User: Which surface of the DUF938 domain-containing protein from Gammaproteobacteria does this minibinder cover?

Target: MDVWRSPRVAPHDRPYAPSAERNAAPILNVLREVLADCVSVLEVGSGTGQHAVAFAAALPHLHWTTADQRLHHAGIRAWLGEAGLPNLSGPLSLEIGVDDFPAGPFDAVFTANTLHYMPWAAVEQLFAAMPAVLRPGGRLVVYGPFREGGRFVSPNDPDFDAALRDGAPYRGLRDIETVEGLAVAAGLRRVAAHHMPADNRCLVWQRRDDADER

Starting binder: MDFSDYSEDELKEIFIELFSYIRNSTDSNSEETKETRKLFRDLRKYAKENNLSSKGFKIKLFR

Backbone model:
């Protein structure tokens, strides 16, 4: 049986990413707490749409808006259409550095497994956009693999980083401390950091409330 | 999967996706993981046999 229907090569006919199915449960455990008082969520880089379906079904109080490059839209529509959930919308066209971010405010922004695929300038632009996209007190949730202290964490990560860079030289695993610096420069405060299976991280920042500045 | 249906650039993306799946797997014995590892090896073999230029196809998994 053919288990792969790549979202990057074969985005049609309901693509499937086994990683998205596998990591949904641990990510959901974080989201139940972090998004408990949120309604509107923007997902940056919805990929296949599998996370959007899983999380919107499990957290019906949320309104989950999907977004990705147009290349991925057919696959996302296939997943969303099959699910038929009333609290899902999109996909919006969002190629960072090309498209404007949707008008905020959102209660939260979620992105999984995106930072290592995009140009560094796009990572900078993602964080720089958060003050305008998030409401005061809104949250940014980032899931994925990172380098820590400039070092690779998982045994396969040096070779995974090399494979990413072979695909496009601007790709690569990002240093968690450098990403934290972008968040601080954008006026975000880290409110959680979770160790996840397979040496991944789930990082949560909050846009400062106007009251916190008193 | 028939690798001859894809360009080298597309095969590089497939290679990265297979690598990512295996890197994120916590159960090396699952049927899905075994099938994915087989695809990974088959793609490396295809790339060698067809003299694909990318050095990335030569990258091996640590485990």

Reply: It covers the target's N-terminal loop around Trp4 and Val9, a helical patch at Pro18 and Arg22, the helix from Asn156 to Asp166, and nearby Ala198 and Asn200. The binder's first helix makes most of the contacts, joined by its second helix and C-terminal loop. All structures and binding effects here are computed, with no experimental measurements behind them.

User: What does Lys55Phe do to the binder?

Reply: This mutant is predicted to bind worse. Either side chain at this loop position only grazes target Asp166, but binder Lys12 loses its hydrogen bond to that residue's backbone, and binder Ile59 and Phe62 lose some packing. The cost seems indirect.

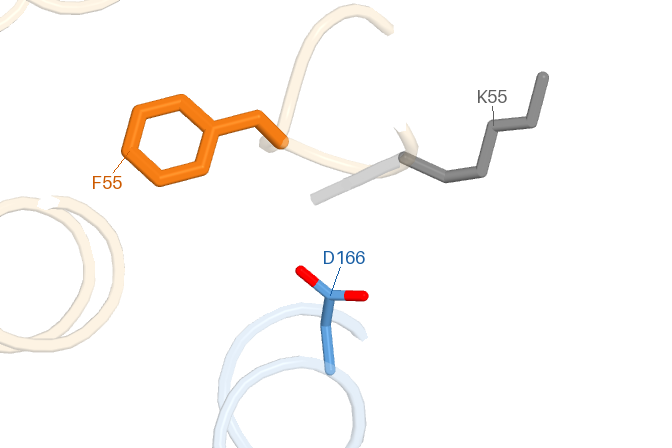
Lys55Phe near target Asp166, with the old binder overlaid on the new pose, the old side chain gray, the new one orange and target residues blue. These views use one predicted model apiece and draw its polar contacts as dashes; the text counts only contacts that most of the models share.

User: And Tyr6Ile+Phe19Asn+Arg23Ser+Thr26Met?

Reply: Predicted binding is greatly reduced, with no reliable placement of the binder. Its Phe19 originally rests against target Phe160, while its Arg23 forms a salt bridge with target Asp157 and hydrogen bonds to Ala198 and Asn200. Shorter replacements probably cannot reach as far, though the mutations' effects aren't separable.

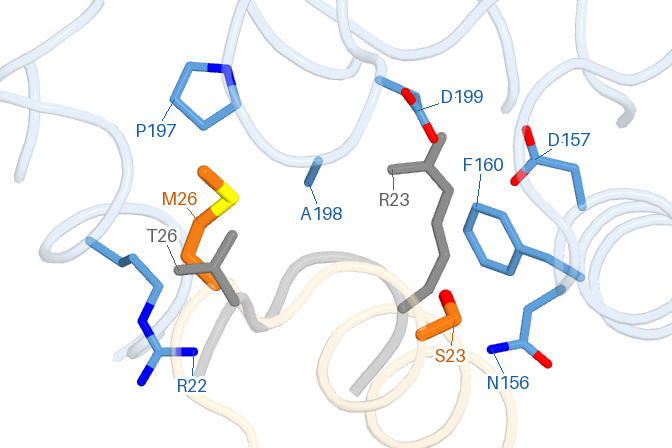
Arg23Ser and Thr26Met overlaid on the earlier pose, near target Arg22, Asp157, Phe160 and Ala198.

User: How about Lys12Glu+Ile16Val+Glu35Asp+Ser54Asp?

Reply: It is predicted to bind far worse, in a different pose. Binder residues 12 and 54 lose their hydrogen bonds to target Asp166, which may repel the new carboxylates. Binder residue 16 leaves target Tyr117, Ala163 and Leu164 for Pro18.

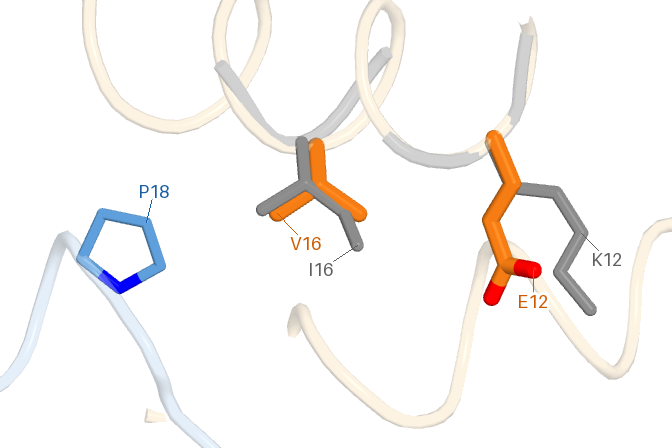
Ile16Val and Lys12Glu with target Pro18, the old binder overlaid on the new pose.

User: What about Thr36Met, in the second helix?

Reply: Predicted binding is reduced. Threonine just brushes target Val3, whereas methionine reaches target Pro7. However, binder Tyr6, Glu10 and Ile14 all lose contact with target Val9, which may outweigh that gain.

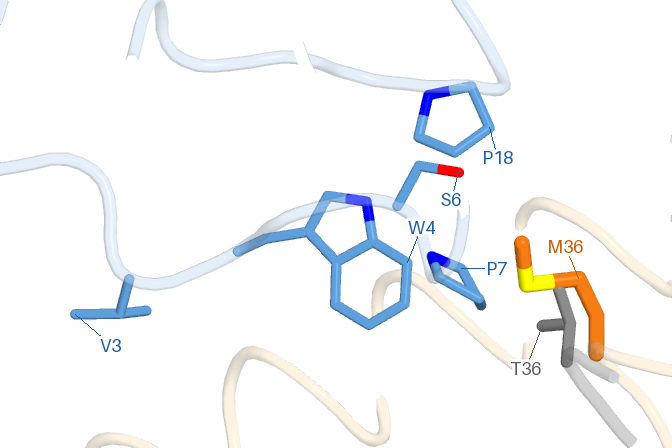
Thr36Met beside target Val3, Trp4 and Pro7.

User: How does Glu13Arg+Ile14Met+Leu18Pro+Glu35Asn fare?

Reply: It is predicted to bind much worse, and its position is uncertain. Arginine replaces the salt-bridge partner of target Arg171 with a like charge. Proline removes a leucine lying against target Trp4 and may kink the binder's first helix. Either could contribute.

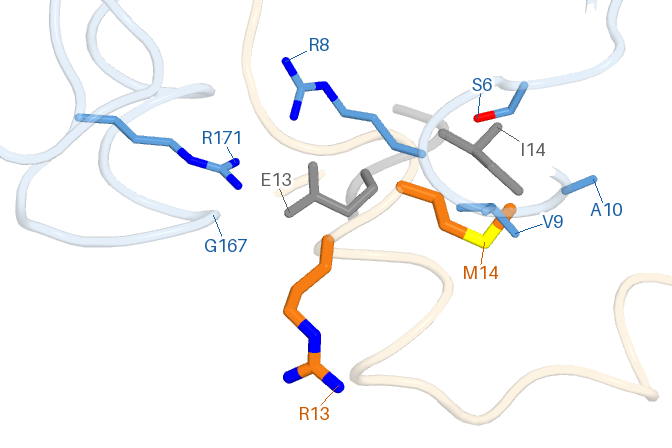
Glu13Arg and Ile14Met overlaid on the earlier pose, near target Arg8, Val9 and Arg171.

User: And Phe19Asn alone?

Reply: Predicted binding is sharply reduced. The phenylalanine spans target Asn156, Asp159 and Phe160. Asparagine touches target Phe160 and Ala163 and hydrogen bonds to the Phe160 backbone, but that apparently cannot replace a broad nonpolar ring. Binder Lys12 and Glu17 also lose hydrogen bonds.

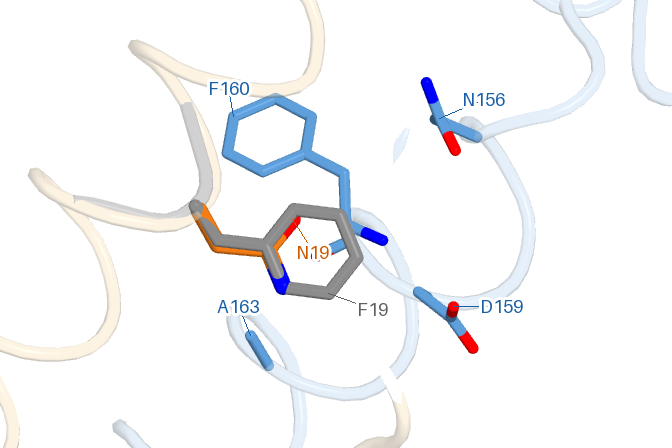
Phe19Asn among target Asn156, Asp159, Phe160 and Ala163.

User: What happens with Glu10Lys+Ser20Lys+Leu39His+Lys60Phe?

Reply: The mutant is predicted to bind far worse, without a dependable pose. In the working design, binder Glu10, Ser20 and Leu39 touch target Val9, Phe160 and Trp4, respectively. Lysine may be too long for serine's space, but no single mutation can be blamed.

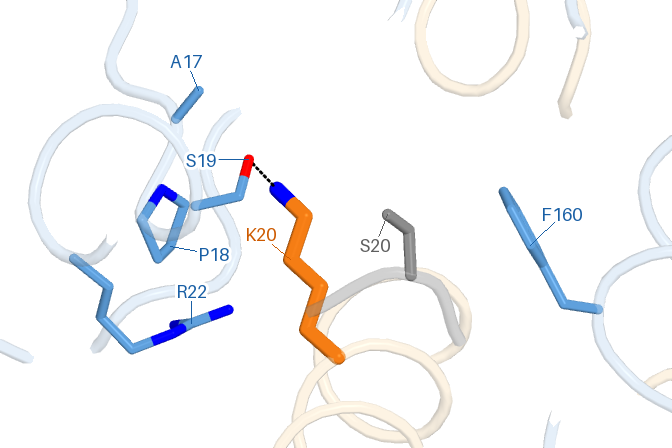
Ser20Lys near target Pro18, Arg22 and Phe160.

User: What does Glu13Ile do?

Reply: Predicted binding is heavily reduced, and the pose becomes uncertain. Glutamate both touches target Val9 and pairs with target Arg171. Isoleucine offers nonpolar surface but no charge, suggesting that the salt bridge matters.

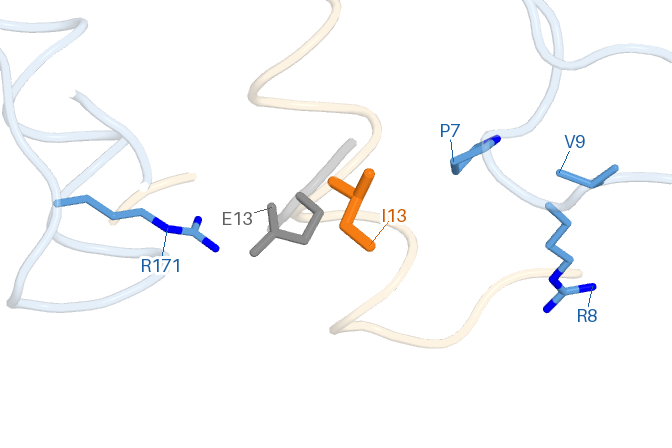
Glu13Ile near target Arg8, Val9 and Arg171.

User: And Gly56Phe, in the C-terminal loop?

Reply: It is predicted to bind much worse, with no trustworthy pose. The glycine's backbone hydrogen bonds to target Asp166. A bulky ring may obstruct that approach or disfavor a loop shape that glycine allows.

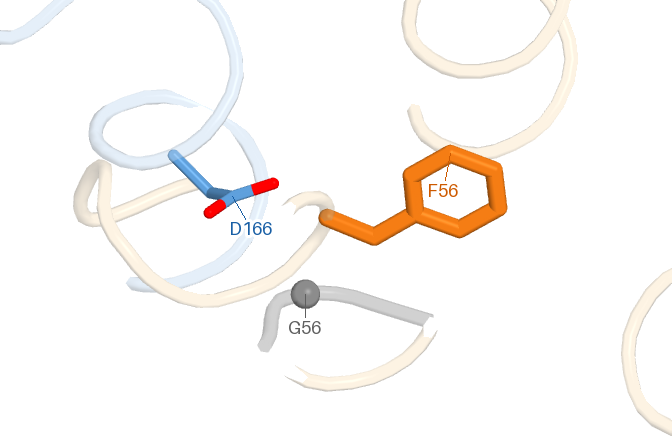
Gly56Phe overlaid on the earlier pose beside target Asp166.

User: What about Ile59Trp?

Reply: Predicted binding is greatly reduced. Isoleucine nestles against target Asp159, Ala162 and Ala163, while tryptophan finds no lasting contact. Binder Lys12 and Phe62 lose hydrogen bonds too, so the ring is probably too large for this spot.

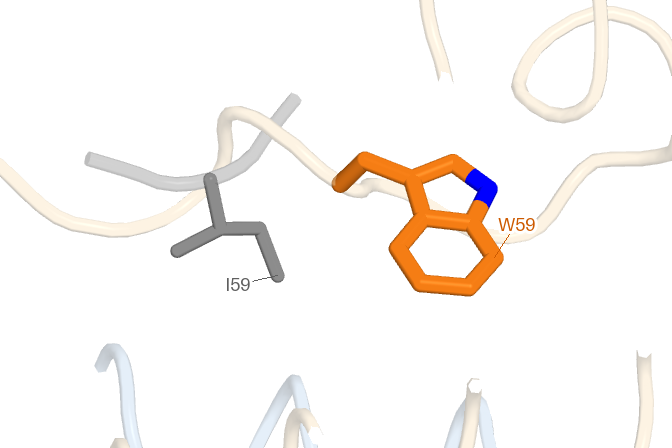
Ile59Trp with the old binder overlaid on the new pose and no target residue close enough to draw.

User: And Leu61Ile?

Reply: This mutant is predicted to bind better and becomes the working design. Leucine only skims target Asn156, whereas isoleucine settles against it, perhaps because it branches closer to the backbone. The gain comes despite binder Glu32 losing contact with target Pro18.

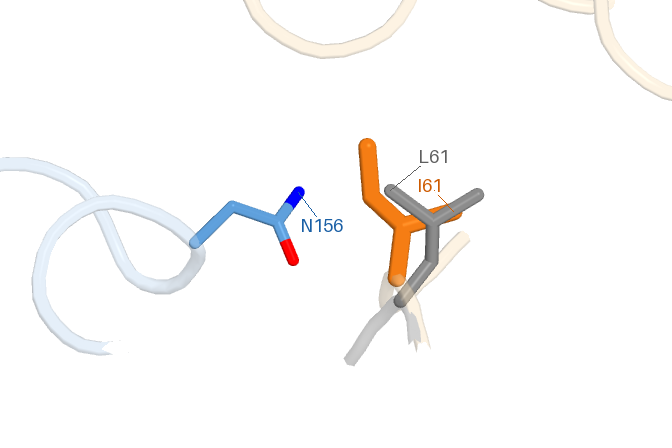
Leu61Ile beside target Asn156.

User: With Ile61 in place, what does Ser20Ala do?

Reply: Predicted binding is essentially unchanged, so the mutation isn't kept. Both small side chains sit against target Phe160, suggesting the hydroxyl is dispensable. Binder Glu32 regains target Pro18 without evident benefit.

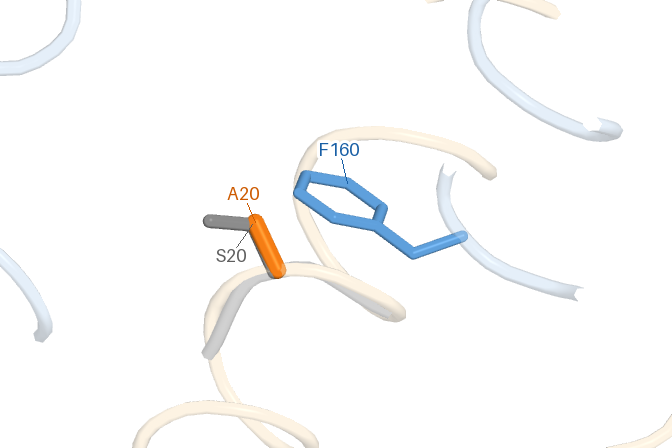
Ser20Ala beside target Phe160.

User: How about Phe62Met?

Reply: It is predicted to bind about as well, and Phe62 stays. Methionine adds packing against target Pro155 and Asn156. Both residues hydrogen bond to target Asn156 through their backbone, which may explain the tolerance.

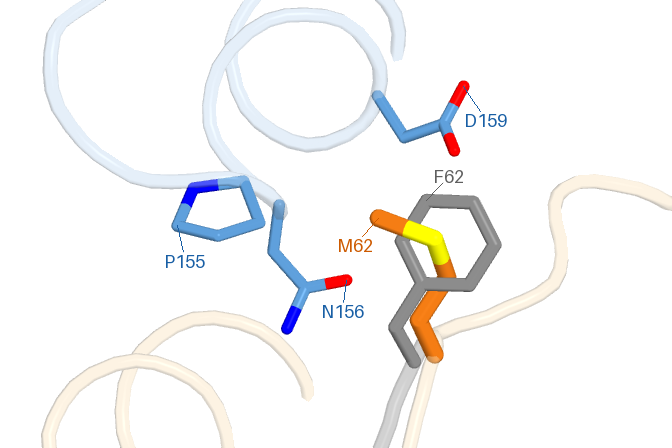
Phe62Met near target Pro155, Asn156 and Asp159.

User: What about Glu32Arg?

Reply: Predicted binding is much the same, so the working design stands. Glutamate pairs with target Arg22. Arginine instead pairs with target Glu21, hydrogen bonds to Tyr16 and touches Pro18. With both charges available nearby, this looks like an even trade.

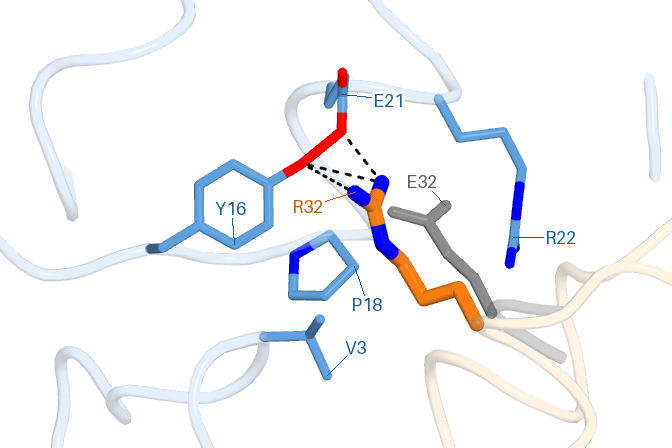
Glu32Arg among target Tyr16, Pro18, Glu21 and Arg22.

User: And Tyr6Phe+Glu10Pro+Phe15Tyr+Phe19Tyr?

Reply: The mutant is predicted to bind far worse. Binder residue 6 keeps target Val9, but residue 10 now hardly reaches it. Binder residue 15 loses target Ala163, residue 19 loses Asp159, and residues 61 and 62 lose contacts with Asn156. The added hydroxyls may fit poorly, or proline may distort the helix.

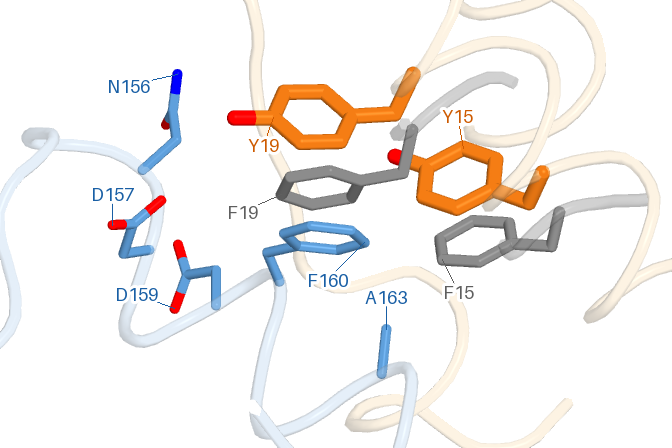
Phe19Tyr and Phe15Tyr near target Asn156, Asp159, Phe160 and Ala163.

User: What does Ser20Ala+Tyr21Phe+Lys55Pro+Phe62Lys do?

Reply: Predicted binding is improved, and these mutations all join the working design. Binder Lys62 keeps the backbone hydrogen bond to target Asn156 and adds a salt bridge with Asp159. Binder Phe21 retains tyrosine's packing against target Trp4, Pro18 and Arg22, and binder Ala20 stays against target Phe160. Binder Pro55 only grazes target Asp166 but might stiffen its own loop.

Elsewhere, binder Ser25 gains a hydrogen bond to target Arg22, while binder Phe15 loses target Ala163. The salt bridge is a plausible contributor, but only Ser20Ala appears alone, where it makes little difference.

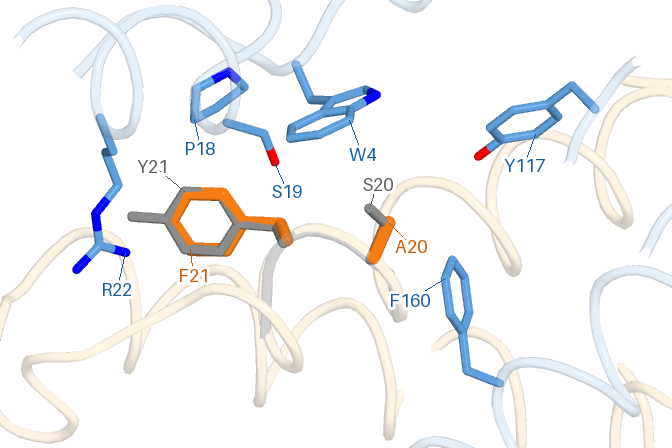
Tyr21Phe and Ser20Ala near target Trp4, Pro18, Arg22 and Phe160.

User: And Asp5Lys+Glu8Leu+Asn51Gly+Ile61Leu?

Reply: It is predicted to bind worse. Binder positions 5, 8 and 51 make no lasting target contact before or after. Restoring Leu61 loses the packing against target Asn156, consistent with the earlier preference for isoleucine, though the other mutations may contribute. Binder Glu17 also loses its salt bridge with target Arg8.

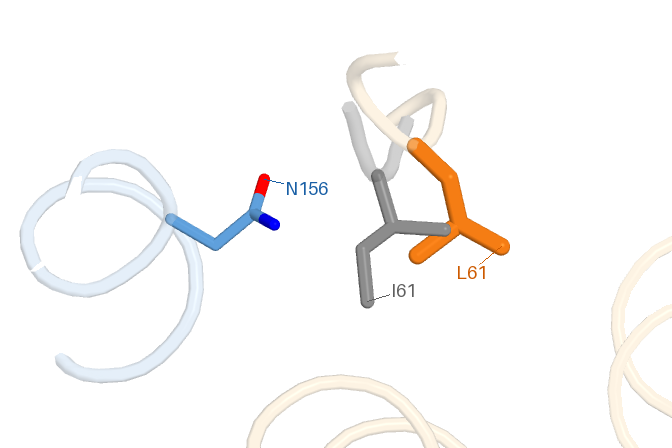
Ile61Leu beside target Asn156.

User: Which design comes out best, and what does this target want?

Reply: The best carries Ser20Ala+Tyr21Phe+Lys55Pro+Leu61Ile+Phe62Lys. It is predicted to bind better than the start, with a confidently modelled interface.

Final binder: MDFSDYSEDELKEIFIELFAFIRNSTDSNSEETKETRKLFRDLRKYAKENNLSSPGFKIKIKR

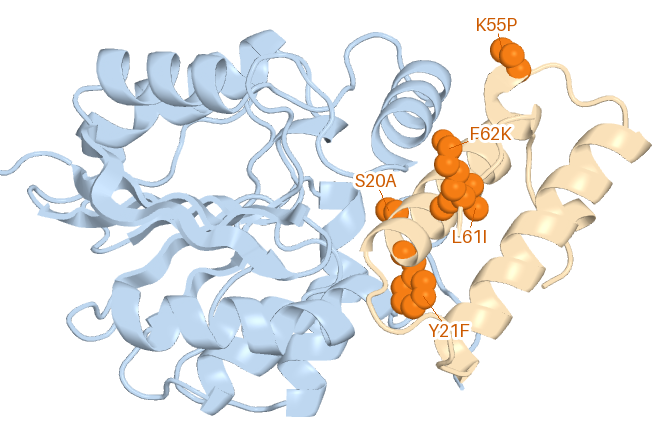
The final complex, with the target pale blue, the binder pale orange and side chains that differ from the start as orange spheres.

The predictions favor a first helix with Phe19 and a small residue at 20 against target Phe160, and an aromatic ring at 21 against target Trp4, Pro18 and Arg22. Binder Glu13 appears to need its charge for target Arg171. Binder Ile16, Glu17 and Arg23 also engage the target, at Leu164, Arg8 and Asp157 respectively, though none is changed alone.

In the binder's C-terminal loop, the predictions favor Gly56 at target Asp166, Ile59 against target Ala163 and Ile61 against target Asn156. Binder positions 32 and 62 are more tolerant, and lysine at 62 can pair with target Asp159.

They disfavor bulky rings at binder positions 55, 56 and 59, methionine at 36, asparagine at 19 and losing the acid at 13. Prolines in the first helix and acids facing target Asp166 also look risky, though that evidence comes only from combined mutations.